# Mutating a minibinder against the putative regulatory protein ENV51_05230

The target is the bacterial putative regulatory protein ENV51_05230: MSSNNQLINVGFGNIVFASRIVAIAIPNSAPMKRFKEDARESGKLIDVTHGRRTRSIIITDSGHIILSAVQPETISQRIGLEASSL

The starting minibinder is: SREEVIRALKRLIDLIDRGRLTRETYAFYFLLFVENGMSSEAIRALMRAKREQTPEAFREFRRYVQAELDALQ

Modelled complex:
Amino acid sequence: MSSNNQLINVGFGNIVFASRIVAIAIPNSAPMKRFKEDARESGKLIDVTHGRRTRSIIITDSGHIILSAVQPETISQRIGLEASSL
Amino acid sequence: SREEVIRALKRLIDLIDRGRLTRETYAFYFLLFVENGMSSEAIRALMRAKREQTPEAFREFRRYVQAELDALQ
Repeated sequence: MSSNNQLINVGFGNIVFASRIVAIAIPNSAPMKRFKEDARESGKLIDVTHGRRTRSIIITDSGHIILSAVQPETISQRIGLEASSL
Repeated sequence: SREEVIRALKRLIDLIDRGRLTRETYAFYFLLFVENGMSSEAIRALMRAKREQTPEAFREFRRYVQAELDALQ
């Protein structure tokens, strides 16, 4: 069970609970683009880019996808998520 | 490569069995599942396991991971 209830700014004052984030990705592979489109079709895509370039795809454990103009490294630093130990 | 995926899935089974899934582990395997075309059911089971953290969710997750592994071998 995660005890991290920290709120993370994902751009323009939009926030998400850190404990609900599964992964942070970039939108540059066909499989990831298909995953994003599936979320859109099921009404689970949340676009908070405000029309700027999407830099991060944030996946939540409810199956929602948040499109953010914030760099993935910045979001990862905010939640302490690192890939180095795998 | 296919062999790397097989090895990673075997490691995941071990992590599930030992109760050693971490935030980093969920992130790594989520991306691996999406990039390698794992079933929607396997992906949903991963997310459920992370969210719920229950023995039932871990058993379901393990079942789908084993099915994916069997399909590759």

All structures and binding effects described here are computed predictions, not experimental measurements.

## Glu35Thr and Arg51Gln

Suppose Glu35Thr and Arg51Gln are introduced into the starting binder, our first reference. What happens to binding? It probably weakens sharply.

In the reference, Glu35 hydrogen-bonds to target Ser29, while Arg51 rests against target Asp61 and bonds to its backbone. The shorter replacements may not reach these partners, though the mutant has no reliable pose to inspect.

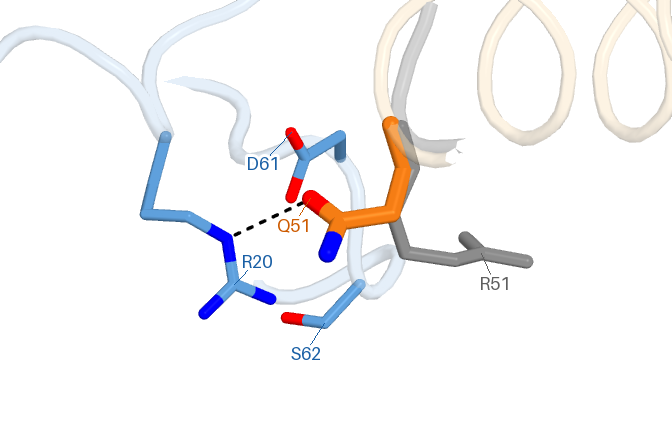
Arg51Gln near target Arg20, Asp61 and Ser62, with the old side chain gray, the new one orange and target residues blue. The close-ups each come from a single predicted structure, whose polar contacts are dashed; the text follows the consensus of the predictions, so the two can differ.

## Phe30Tyr and Glu35Ile

Do Phe30Tyr and Glu35Ile strengthen or weaken the complex? They are predicted to weaken it greatly.

Binder Phe30 sits on a hydrophobic patch formed by target Val22, Ala23, Phe35 and Ile59. Tyrosine's hydroxyl may be costly to bury there, and isoleucine cannot hydrogen-bond to target Ser29. The mutant's placement is uncertain.

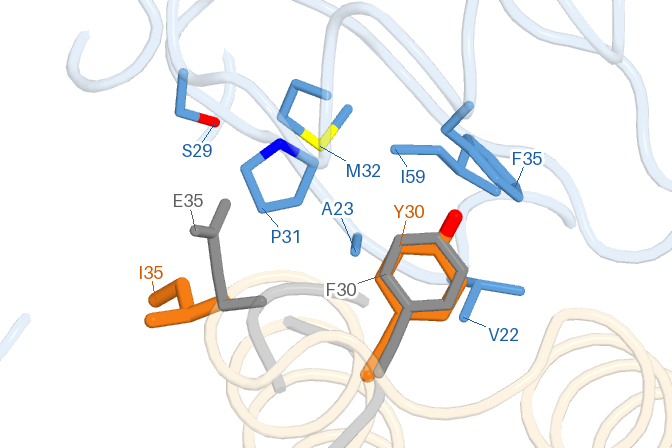
Phe30Tyr and Glu35Ile with target Val22, Ser29, Phe35 and Ile59.

## Phe30His and Val34Met

How do Phe30His and Val34Met affect the bound state? It is modelled as strongly destabilised.

Binder Val34 normally nestles against target Pro31, Met32 and Phe35. Methionine might crowd that spot, while histidine brings polar atoms to the hydrophobic patch. No dependable pose emerges to test either idea.

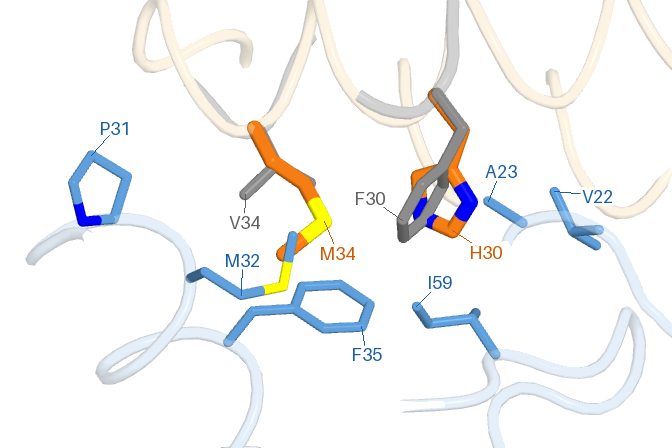
Phe30His and Val34Met laid onto the reference pose, near target Val22, Pro31, Met32 and Phe35.

## Phe28His, Phe30Tyr and Arg51Gln

Would Phe28His, Phe30Tyr and Arg51Gln mature affinity? No, predicted affinity erodes badly.

Binder Phe28 has no lasting target contact, so suspicion falls on the hydroxyl at position 30 and the removal of the arginine that holds target Asp61. Again, the mutant cannot be placed reliably.

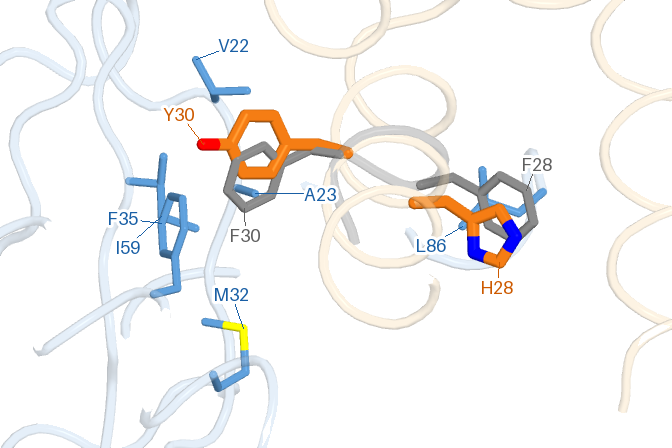
Phe30Tyr and Phe28His with target Val22, Phe35, Ile59 and Leu86.

## Thr25Tyr, Leu46Met and Met47Leu

Do Thr25Tyr, Leu46Met and Met47Leu hurt or help binding? Neither, by prediction, so the reference stays.

Binder Met47 lies against target Asp61 and Gly63, and leucine trades the glycine for target Val22. The other new side chains make no stable contact, and binder Phe30 and Leu31 slip off target Ala23. Gains and losses may cancel.

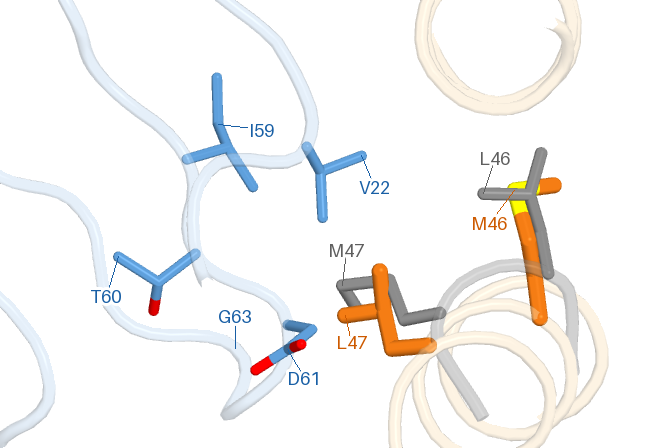
Met47Leu and Leu46Met near target Val22, Asp61 and Gly63.

## Arg23Asp and Phe30Trp

Where does the mutant with Arg23Asp and Phe30Trp land relative to the reference? Below it in predicted binding.

Tryptophan keeps phenylalanine's partners and adds target Met32, while binder position 23 only grazes the target either way. However, binder Leu31 leaves target Ala23, and binder Lys50 loses its salt bridge to target Asp61. The larger ring may nudge its neighbours out of place.

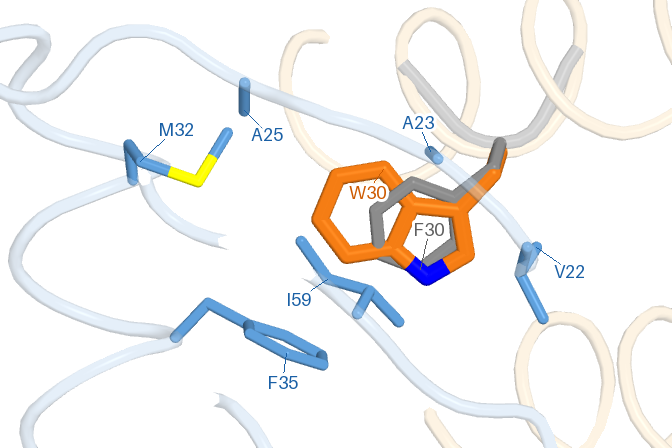
Phe30Trp among target Val22, Ala23, Met32, Phe35 and Ile59.

## Phe28Leu and Glu35Tyr

Suppose the binder takes on Phe28Leu and Glu35Tyr. What becomes of binding? It likely gets much weaker.

No convincing bound arrangement appears. Since binder Phe28 has no firm hold on the target, the likelier cause is replacing Glu35, the partner of target Ser29, with a bulky ring.

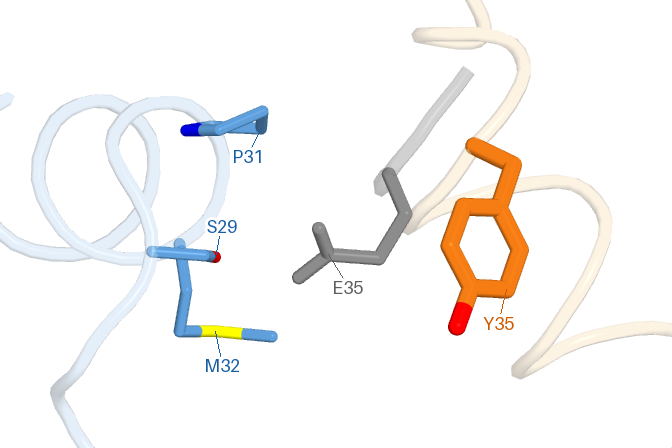
Glu35Tyr laid onto the reference pose, near target Ser29, Pro31 and Met32.

## Glu24Asp, Phe30Leu and Glu35Trp

Do Glu24Asp, Phe30Leu and Glu35Trp strengthen or weaken the complex? They are expected to weaken it.

Binder Trp35 leans on target Pro31 in place of the bond to Ser29, and binder Leu30 keeps only target Val22 and Ile59. Binder position 24 loses its faint contacts, and Lys50 shifts its packing from target Val22 to Asp61. The new packing may not repay the lost hydrogen bond.

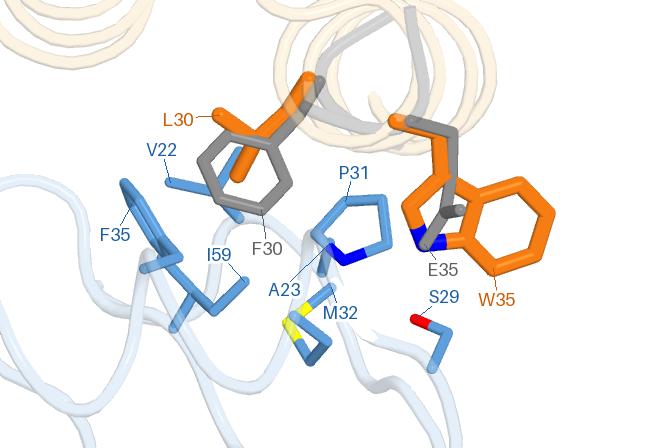
Phe30Leu and Glu35Trp with target Val22, Ser29, Pro31 and Ile59.

## Glu24Arg, Leu31Ile and Met47Leu

What do Glu24Arg, Leu31Ile and Met47Leu do to the bound state? They are predicted to stabilise it, and this mutant becomes the reference.

Binder Leu47 again meets target Val22 and Asp61, putting a branched hydrocarbon beside the nonpolar valine. Binder Ile31 touches target Ala23 more lightly than leucine does, and Arg24 merely brushes target Leu81. Met47Leu also appears in the earlier neutral mutant, so the contacts do not fully explain the gain.

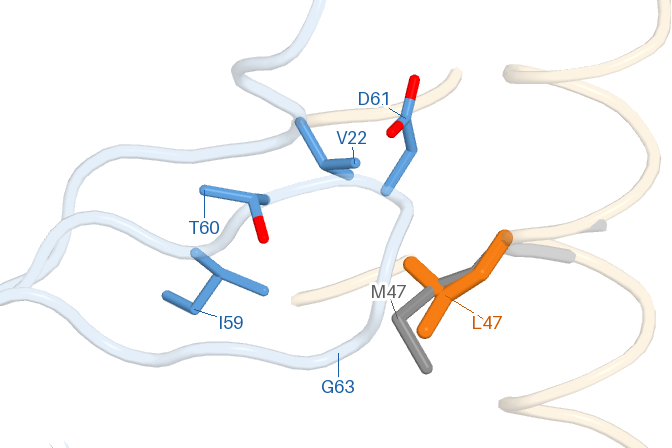
Met47Leu beside target Val22, Asp61 and Gly63.

## Gly37Glu and Arg44Gln

Would Gly37Glu and Arg44Gln count as affinity-maturing? Yes, computed affinity rises, and both join the reference.

In the binder's loop, Gly37 has no steady partner. Glutamate reaches target Pro31 and forms a salt bridge with target Arg34, although binder Val34 gives up its own contact with that proline. Binder position 44 stays off the interface, making the charge pair the more plausible contributor.

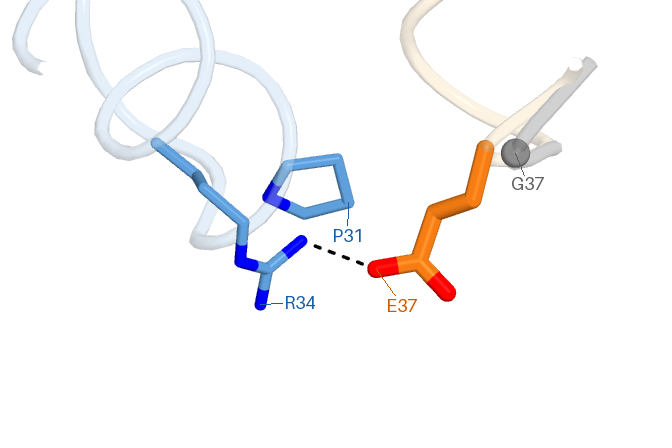
Gly37Glu with target Pro31 and Arg34.

## Thr25Asp and Phe30Val

Do Thr25Asp and Phe30Val hurt or help binding? They help, according to the prediction, and both are carried forward.

Valine keeps target Val22 and Ile59 but gives up Ala23 and Phe35, while binder position 25 makes no persistent contact. Less contact does not explain an improvement. Perhaps a compact hydrophobic residue lets the helix sit more comfortably, but the mutations are not tested separately.

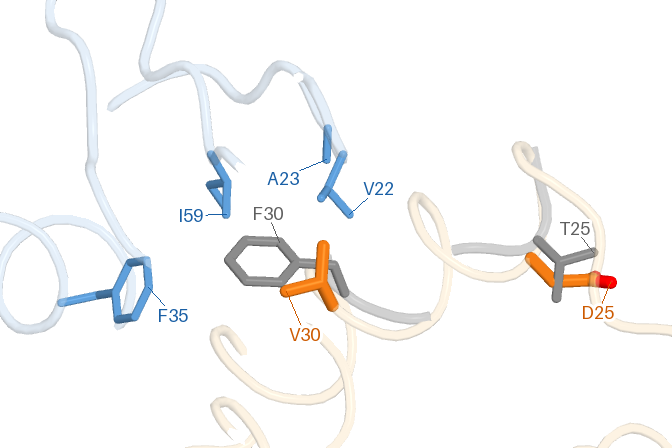
Phe30Val and Thr25Asp with target Val22, Ala23, Phe35 and Ile59.

## Leu47Asp and Lys50Phe

Where do Leu47Asp and Lys50Phe put the binder relative to the reference? Far below it in predicted binding.

Binder Lys50 bonds to the backbone of target Ser19, lies against Val22 and Asp61, and pairs with the latter's charge. Phenylalanine can make neither polar link, while binder Asp47 would sit near the like-charged target Asp61. Repulsion is plausible, though the pose is unresolved.

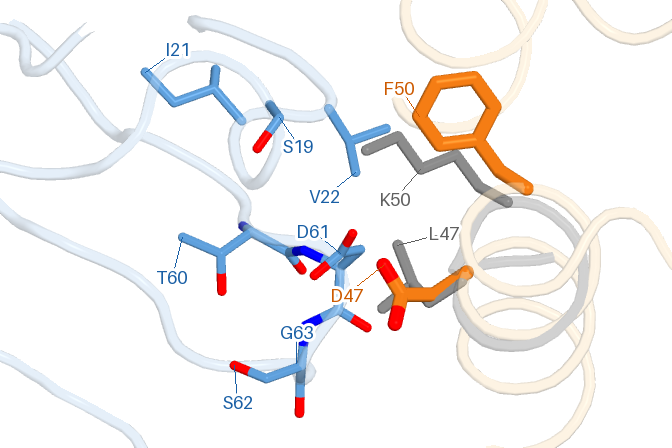
Lys50Phe and Leu47Asp laid onto the reference pose, near target Ser19, Val22 and Asp61.

## Glu37Arg and Arg51Asn

Suppose Glu37Arg and Arg51Asn are introduced. How does binding respond? It probably weakens.

Binder Arg37 still touches target Pro31, but the charge reversal removes the salt bridge to target Arg34. Binder Asn51 stays against target Asp61 without the backbone bond, and binder Arg23 loses the packing it now has on target Leu81. The missing polar links may explain the drop.

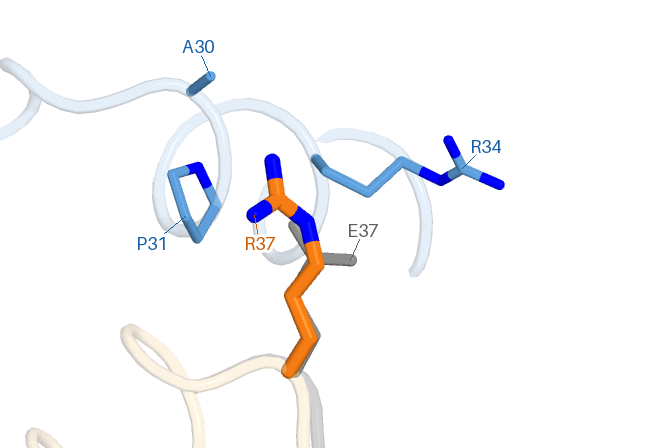
Glu37Arg near target Ala30, Pro31 and Arg34.

## Arg24Leu, Tyr26Asp and Glu37Met

Do Arg24Leu, Tyr26Asp and Glu37Met strengthen or weaken the complex? The modelled complex is far weaker.

Methionine cannot form the salt bridge to target Arg34. Binder Arg24 and Tyr26 only skim target Glu82 and Val22, respectively, but a charge near that valine could be unwelcome. Without a trustworthy pose, the cause stays open.

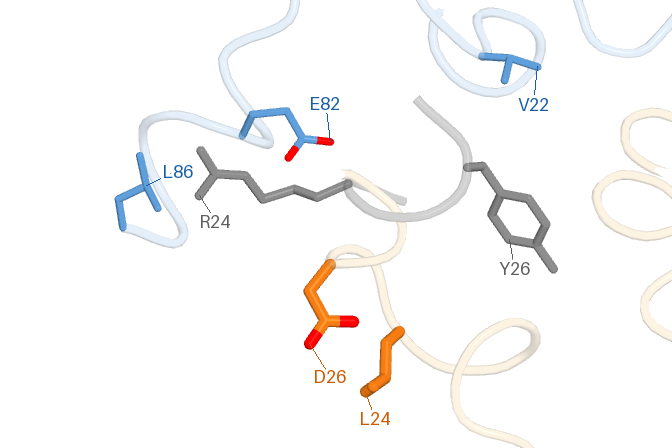
Arg24Leu and Tyr26Asp laid onto the reference pose, with target Val22, Glu82 and Leu86.

## Arg24Ala and Glu35Gly

How does the bound state fare with Arg24Ala and Glu35Gly? It is predicted to be heavily destabilised.

Glycine loses the hydrogen bond to target Ser29, scarcely reaches Pro31, and may also loosen the binder's helix. Alanine drops a faint contact with target Glu82, and binder Arg23 comes off target Leu81.

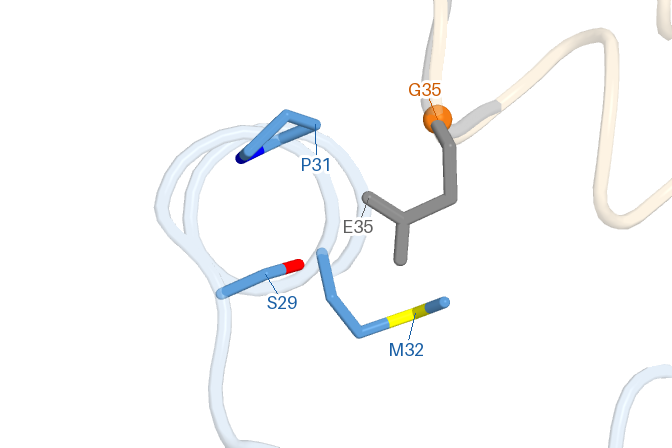
Glu35Gly beside target Ser29, Pro31 and Met32.

## Val30Asp, Glu35Asp and Arg51Ile

Would Val30Asp, Glu35Asp and Arg51Ile mature affinity? No, expected affinity falls steeply.

No credible pose emerges, and each mutation could contribute. Binder Asp30 would bury a charge against target Val22 and Ile59, binder Asp35 may fall short of target Ser29, and isoleucine's side chain cannot bond to the backbone of target Asp61.

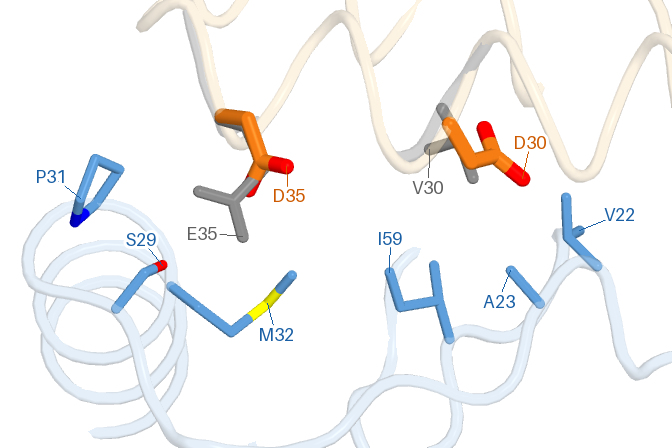
Val30Asp and Glu35Asp laid onto the reference pose, near target Val22, Ser29 and Ile59.

## Glu37Gly and Lys50Phe

Do Glu37Gly and Lys50Phe hurt or help? Neither: predicted binding is about level, and the reference stands.

The salt bridges to target Arg34 and Asp61 go, as does the bond to Ser19. Yet binder Phe50 still covers target Val22 and Asp61, and binder Arg23 trades target Leu81 for a backbone bond to Ile21, which may compensate. This points to Leu47Asp as the likelier problem in the earlier Lys50Phe mutant.

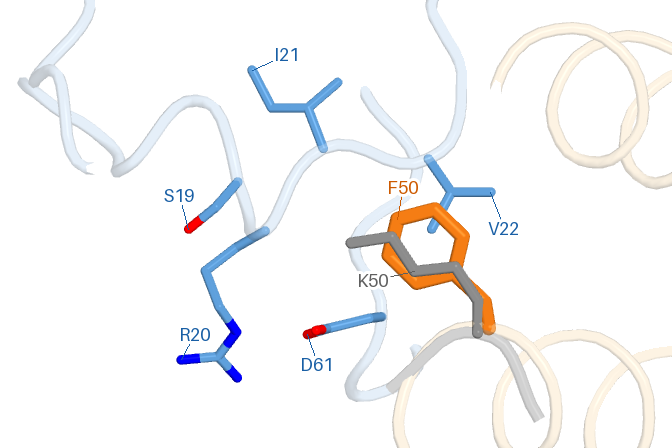
Lys50Phe with target Ser19, Ile21, Val22 and Asp61.

## What this target wants

The best design carries Glu24Arg, Thr25Asp, Phe30Val, Leu31Ile, Gly37Glu, Arg44Gln and Met47Leu, and is predicted to bind far better than the start: SREEVIRALKRLIDLIDRGRLTRRDYAFYVILFVENEMSSEAIQALLRAKREQTPEAFREFRRYVQAELDALQ

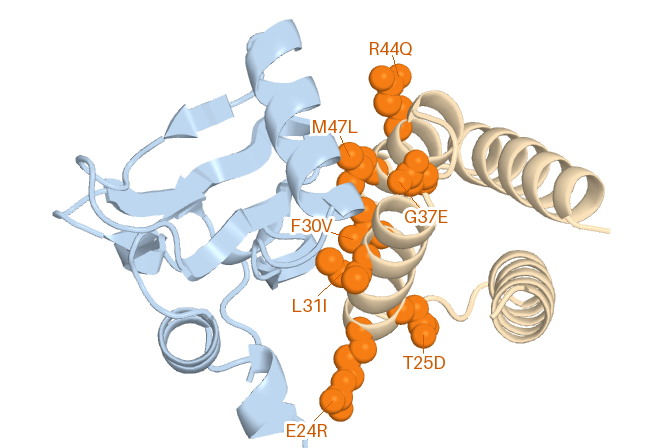
The final complex, with the target pale blue, the binder pale orange and mutated side chains as orange spheres.

The predictions favor a compact hydrophobic centre. Binder Val30 and Leu47 meet target Val22, binder Ala27 and Ile31 cover target Ala23, and binder Val34 and Ile43 rest on target Phe35.

Around it, they favor long polar side chains, especially binder Glu35 for target Ser29 and binder Arg51 for the backbone of target Asp61. Every mutant replacing either fares worse. Binder Arg23 adds a backbone bond to target Ala18. Binder Glu37 and Lys50 pair with target Arg34 and Asp61, though one mutant loses both bridges at little predicted cost.

The predictions disfavor polar residues or tryptophan at binder position 30, aspartate at 47 and a positive charge at 37. Because every mutant combines mutations, each of these preferences remains an inference.